# A minibinder against the phosphatase PhoE

The target is the broad specificity phosphatase PhoE from Pseudonocardiaceae, possibly one domain of the full protein. All structures and binding outcomes here come from prediction, and none has been measured.

Target sequence: MIVHLIRHGETSSYATDAGLTSLGIEQAAARGKVLRRTLPEGASVQIGYAPTQRTRQTATVLRAALRKEGKFRLGNCVAMPEFRNLQVRVDGVDHEPTQVRAMASTAGERGWAVEARRFWEAHERGDAMGFWLTTPLLWHESPADVVARFVRAAVGRGSTEHLVVATHSGCMRAIVAWAWGLDPGEPANAEEVTLVTDSGRIDVTFRDITVNLEVPGEWVCEAELSEGCGKSEVVVARE

Starting binder, 70 residues: MTEDEKFEEILKKLDKKVKEAGEDDSIVPKNDREYFLDILPIYKEMGIGAITEEMKEDLDYMYEKYILNN

In silico complex, binder last:
Amino acid sequence: MIVHLIRHGETSSYATDAGLTSLGIEQAAARGKVLRRTLPEGASVQIGYAPTQRTRQTATVLRAALRKEGKFRLGNCVAMPEFRNLQVRVDGVDHEPTQVRAMASTAGERGWAVEARRFWEAHERGDAMGFWLTTPLLWHESPADVVARFVRAAVGRGSTEHLVVATHSGCMRAIVAWAWGLDPGEPANAEEVTLVTDSGRIDVTFRDITVNLEVPGEWVCEAELSEGCGKSEVVVARE
Amino acid sequence: MTEDEKFEEILKKLDKKVKEAGEDDSIVPKNDREYFLDILPIYKEMGIGAITEEMKEDLDYMYEKYILNN
Repeated sequence: MIVHLIRHGETSSYATDAGLTSLGIEQAAARGKVLRRTLPEGASVQIGYAPTQRTRQTATVLRAALRKEGKFRLGNCVAMPEFRNLQVRVDGVDHEPTQVRAMASTAGERGWAVEARRFWEAHERGDAMGFWLTTPLLWHESPADVVARFVRAAVGRGSTEHLVVATHSGCMRAIVAWAWGLDPGEPANAEEVTLVTDSGRIDVTFRDITVNLEVPGEWVCEAELSEGCGKSEVVVARE
Repeated sequence: MTEDEKFEEILKKLDKKVKEAGEDDSIVPKNDREYFLDILPIYKEMGIGAITEEMKEDLDYMYEKYILNN
């Protein structure tokens, strides 16, 4: 299974669920041209997106670029919530960070609203990863849980040859940090992280660097962990 | 006629042709039909400024082939 994670193109606003700018469209089209040249002719290519306008529009542009020249068997663009951005919990309900930003604009001085505004201020300074790891006031999905969710999704898709997914920089950054053992910084708009899954192992490729890792057993044995194994066990996990 | 107005007209005429042709590949081959149908939502959602130069070249080609030359 080969998963191509693509950061969405440039968006006009993170204050709302905004779509792509003209530059964002050009970025996605250019990535689509690279994929058209590098994917094997005749391949079956599925196309997915995280549930935001910017990722959906990126996927639409990628599909148009991949359609050109008739090289592939292309699927439709499909919403794939397993590749969604980190989630933020407000009043017991999980939300996209963009939704929480919008909610915070009308919530006054409530603690979660203050932290949400601080998160987005940090994001605009290029420091969202540091803030994501350190805030005590806003429940959010940990980087480790995001990585586990993405890897589990890649492993669970079976024999599909290629999957191209428009997703988010934070998730991609967390995956590469897990693979490299150090924070790579933010992936550029339309940049790719490639996951190749095989027999309990995963290759993570970013900027021409490939790292092979063992997939922690606890990420793939969810049913066994939730039902048949109520006992703690020692596992080696990457964090 | 501005370039934007030119391509909006091209998009309208190709949309009509593709809808009339349906799945008849002898009128508009499947690959060109599907490519047009991948471009059309970009235009409808984001306007003519979202159509790239490469897409414009492809739309010009399709217009000549399927509208002007039948």

The binder meets a largely helical, positively charged surface. From its second helix, Glu34 forms a salt bridge with target Arg67, Asp38 with target Arg63 and Arg67, and Glu45 with target Arg56. On the same helix, Tyr35 lies against target Ala64, Arg67 and Lys68, Ile42 against target Thr60 and Val61, and Met46 against target Ile25 and Gln57. From the third helix, Glu54 pairs with target Arg36 and Lys68, and Asp58 with that same lysine.

Every change is made in the binder, and each variant is built on and compared with the best design so far.

## 1. Glu54Arg + Asp58Leu

With Glu54Arg + Asp58Leu in place, predicted binding falls sharply. The original acids pair with target Lys68, and Glu54 also with target Arg36, whereas the variant cannot be placed reliably. Removing both acids and adding a positive charge probably makes this patch repulsive, though the changes cannot be judged separately. Neither is kept.

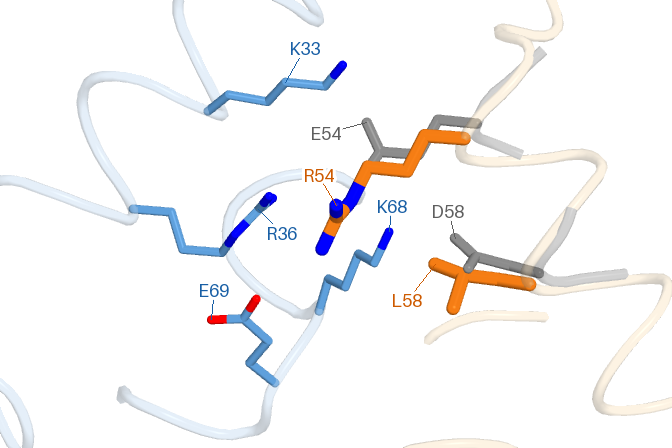
Glu54Arg + Asp58Leu laid onto the earlier design's pose near target Lys33, Arg36, Lys68 and Glu69, with old side chains gray, new ones orange and target residues blue. Throughout, dashed lines are the polar contacts of just the one model drawn; the text goes by what most predictions agree on, which may be fewer bonds.

## 2. Tyr35Phe

In the Tyr35Phe variant, the modelled interaction with the target is greatly weakened. The ring still rests against target Ala64 and Arg67 but loses target Lys68. Phenylalanine lacks only the hydroxyl, so that group may help hold the ring beside the lysine. Tyrosine stays.

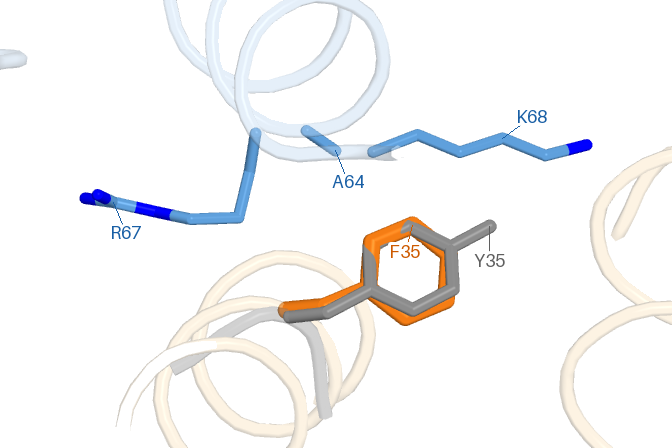
Tyr35Phe with target Ala64, Arg67 and Lys68.

## 3. Tyr35Phe + Gly49Tyr

Tyr35Phe + Gly49Tyr on the target: a large predicted impairment. Binder Gly49 sits in a loop and only grazes target Ser22, and the variant has no dependable placement. Tyr35Phe is already costly alone, so the bulky loop residue offers no rescue, but its own effect is unclear. Both are dropped.

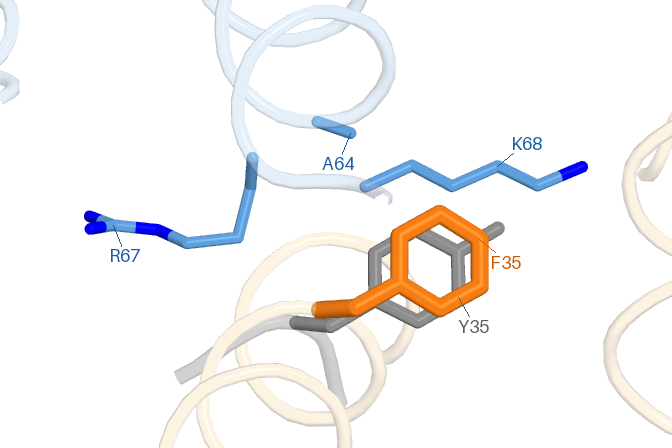
The Tyr35Phe change of this pair, with target Ala64, Arg67 and Lys68.

## 4. Glu54Ala

With Glu54Ala in place, computed binding falls. Alanine is short and uncharged, and makes no lasting contact where glutamate bridged target Arg36 and Lys68. The lost charge pairing is the likely cause, and glutamate is retained.

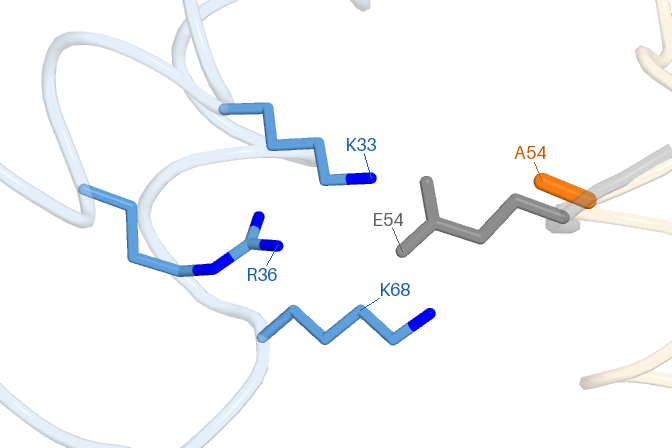
Glu54Ala near target Lys33, Arg36 and Lys68.

## 5. Ile48Val

In the Ile48Val variant, the predicted interaction is strengthened. Neither side chain at this binder loop position stays in touch with the target, and nearby binder Ile42 loses its contact with target Thr60. The contacts do not explain the gain, although a smaller residue might let the loop settle differently. This becomes the best design so far.

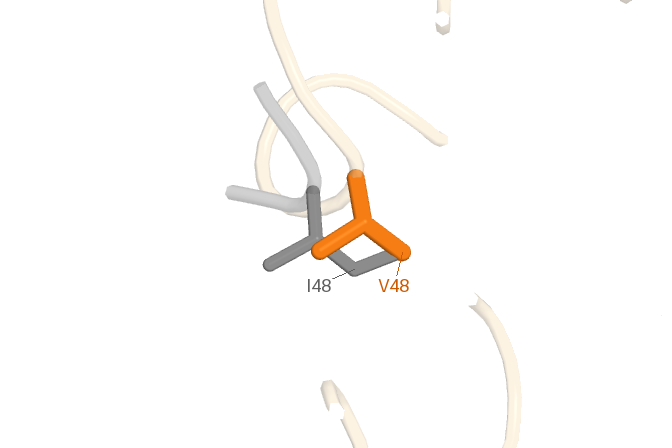
Ile48Val, with no target residue close enough to be drawn.

## 6. Glu34Leu + Asp38Ile

Glu34Leu + Asp38Ile on the target: a severe impairment in the prediction. Both acids pair with target Arg67, and Asp38 also bridges target Arg63 and lies against target Ala64. With hydrophobic replacements, the binder's position becomes uncertain. They could touch the arginine stems but cannot balance the charges, which plausibly explains their joint cost. Both acids stay.

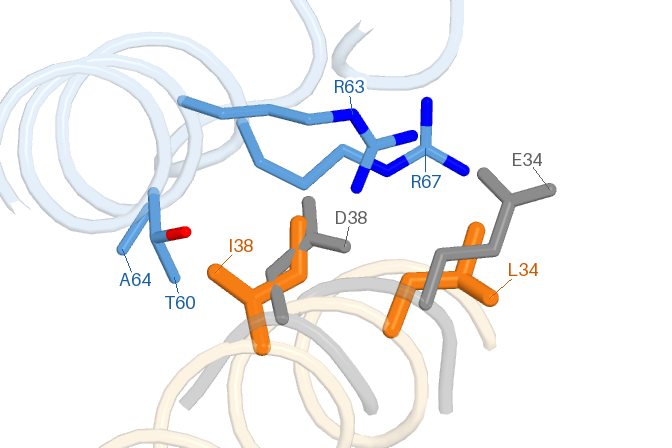
Glu34Leu + Asp38Ile with target Thr60, Arg63, Ala64 and Arg67.

## 7. Glu54Ala

With Glu54Ala in place, now alongside Val48, predicted binding falls again. The salt bridges to target Arg36 and Lys68 disappear, and this time the binder also shifts on the target. The acid may therefore help fix its position. The change is discarded.

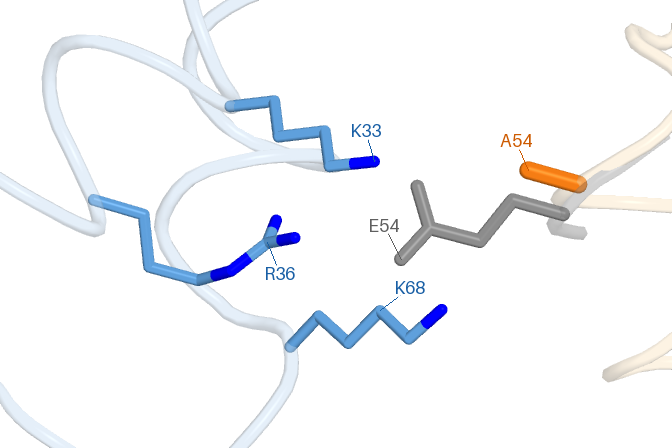
Glu54Ala in the Val48 background, near target Lys33, Arg36 and Lys68.

## 8. Met55Gln

In the Met55Gln variant, the computed interaction is strengthened. This residue on the binder's third helix only brushes target Ala64, before and after. A polar amide may suit the charged surroundings better than methionine, but no new contact accounts for the gain. Gln55 joins Val48 in the best design so far.

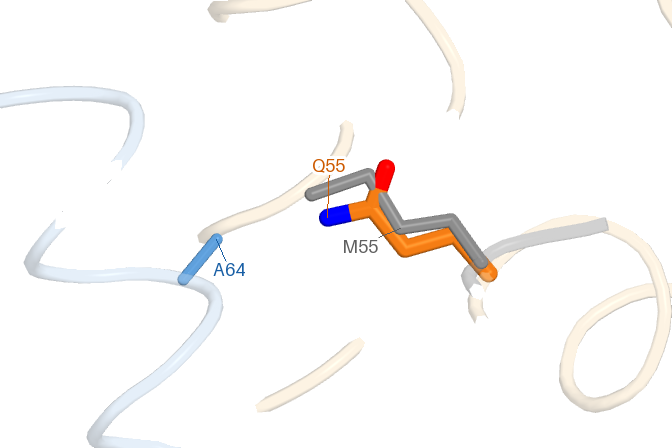
Met55Gln beside target Ala64.

## 9. Met46Ile + Glu54Val

Met46Ile + Glu54Val on the target: a large modelled impairment. Binder Met46 had reached target Ile25 and Gln57, and binder Glu54 had bridged target Arg36 and Lys68. The variant yields no trustworthy arrangement. Losing the acid is already costly in the alanine variants, and the shorter, branched isoleucine may add to the damage, though it is not tested alone. Neither is carried forward.

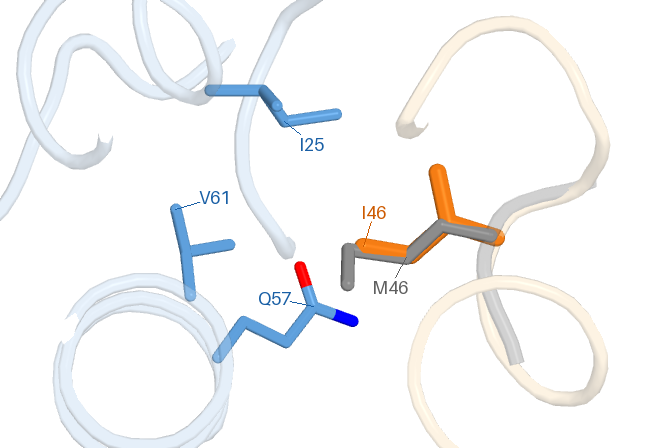
Met46Ile, with the variant laid onto the earlier design's pose, near target Ile25, Gln57 and Val61.

## 10. Leu40Tyr

With Leu40Tyr in place, modelled binding falls. Neither residue at this position on the binder's second helix makes persistent contact with the target. Binder Ile42 regains target Thr60, so the contacts leave the decline unexplained. The larger ring might disturb the binder's own packing. Leucine stays.

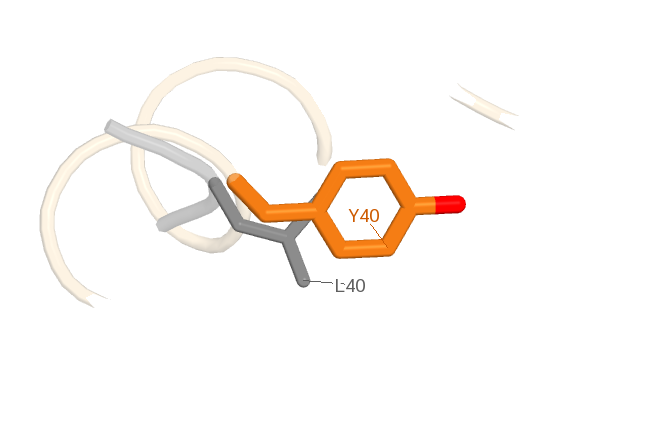
Leu40Tyr, with no target residue near enough to be shown.

## 11. Asp58Glu

In the Asp58Glu variant, the predicted interaction is much weakened. The aspartate forms a salt bridge with target Lys68, but with glutamate the complex cannot be modelled convincingly. The charge is unchanged and the side chain is just one carbon longer, which suggests that the acid's exact position matters. Aspartate is kept.

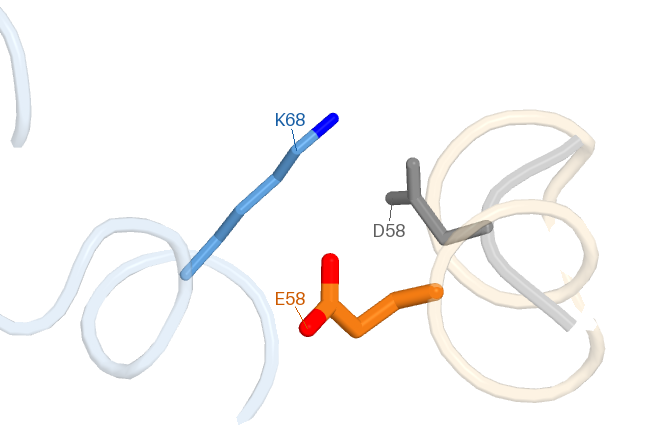
Asp58Glu beside target Lys68.

## 12. Glu45Asn + Asp58Ser

Glu45Asn + Asp58Ser on the target: a major computed impairment. Binder Asn45 makes no regular contact where glutamate paired with target Arg56, and binder Ser58 only skims target Lys68. Neutral polar groups appear to be poor substitutes for these salt bridges, although the cost cannot be divided between them. Both changes are dropped.

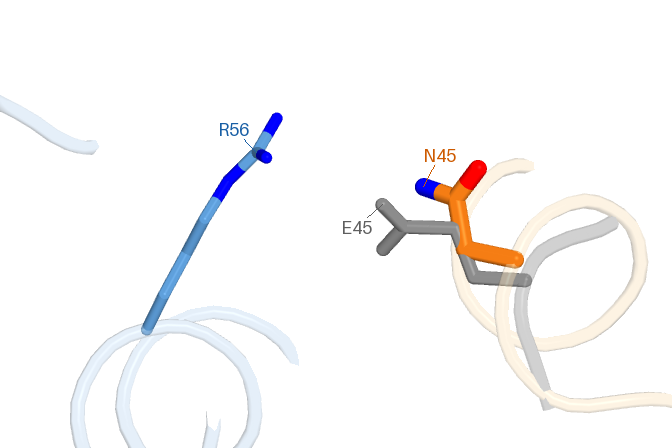
The Glu45Asn change of this pair, beside target Arg56.

## 13. Pro41Glu + Met62Phe

With Pro41Glu + Met62Phe in place, predicted binding rises. Binder Pro41 lightly touches target Thr60, and glutamate adds a glancing contact with target Arg63, without a salt bridge. Position 62, on the binder's third helix, has no sustained target contact with either side chain. Elsewhere, binder Met46 gains target Thr60 while binder Ile42 loses target Val61.

Replacing proline may steady the second helix and brings negative charge near an arginine, while phenylalanine may alter packing within the binder. Neither can be credited alone, and both enter the best design so far.

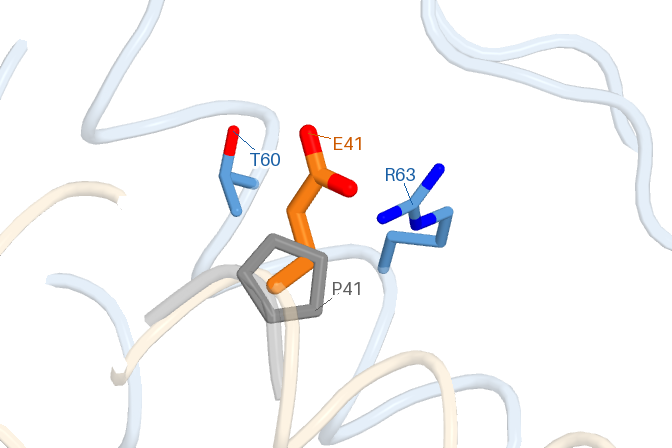
The Pro41Glu change of this pair, with target Thr60 and Arg63.

## 14. Glu54Phe

In the Glu54Phe variant, the modelled interaction is weakened. The ring makes only slight contact with target Lys68 and cannot reproduce the salt bridges to that lysine and target Arg36. Small and large neutral residues both fare worse here, pointing to charge as the missing feature. Glutamate remains.

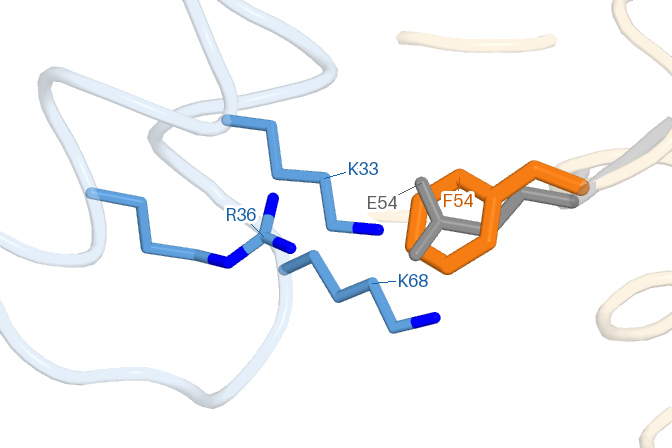
Glu54Phe near target Lys33, Arg36 and Lys68.

## 15. Phe7Tyr + Tyr35Asp

Phe7Tyr + Tyr35Asp on the target: a steep predicted loss. Phe7, in the binder's first helix, lies outside the interface, while binder Tyr35 now rests against target Arg67 and Lys68. The variant finds no credible placement. An acid might seem suited to those positive neighbours, but it gives up the ring's broad surface. That is a plausible cause, though Phe7Tyr may also contribute. Neither is kept.

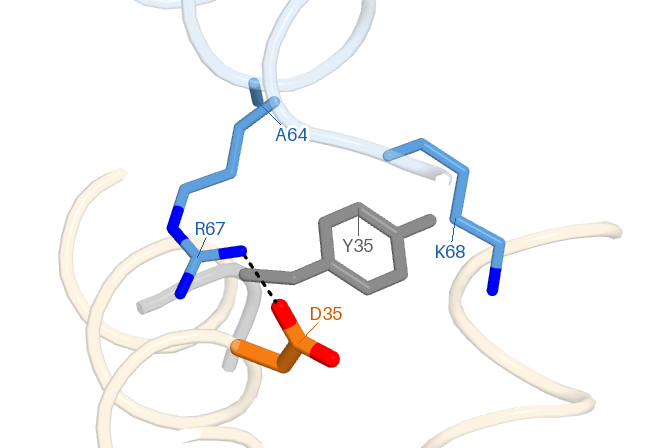
The Tyr35Asp change of this pair, with target Ala64, Arg67 and Lys68.

## The final design and what the target favors

The best design overall is variant 13, carrying Pro41Glu + Ile48Val + Met55Gln + Met62Phe. It is predicted to bind far better than the starting design, and its interface is modelled with confidence.

Final binder: MTEDEKFEEILKKLDKKVKEAGEDDSIVPKNDREYFLDILEIYKEMGVGAITEEQKEDLDYFYEKYILNN

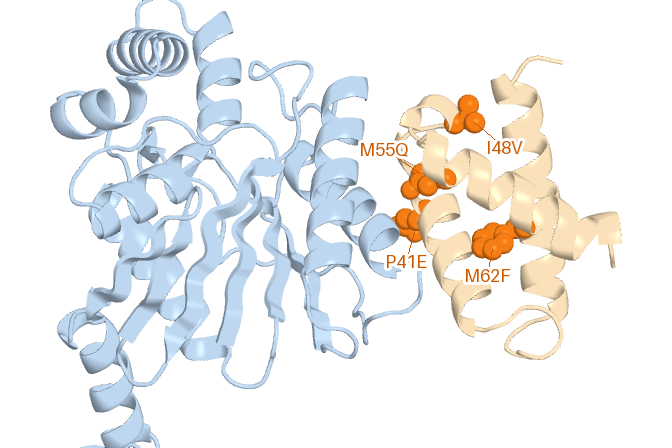
The whole final complex, with the target pale blue, the binder pale orange and side chains that differ from the start as orange spheres.

The predictions favor a binder that meets this positive surface with well-placed acids: Glu34 and Asp38 at target Arg67 and Arg63, Glu45 at target Arg56, Glu54 at target Arg36 and Lys68, and Asp58 at target Lys68. Single changes support glutamate at binder position 54 and the shorter aspartate at 58, while the evidence for the other acids comes from paired changes. Binder position 35 favors tyrosine, hydroxyl included, against target Arg67 and Lys68. Binder Met46 supplies a long, flexible nonpolar contact with target Ile25, Gln57 and Thr60, though its importance is never isolated.

The predictions argue against neutralizing or reversing those acids, lengthening Asp58, replacing Tyr35 or putting tyrosine at binder position 40. The computed gains come from positions at the rim of the interface or outside it, with the salt bridges left intact.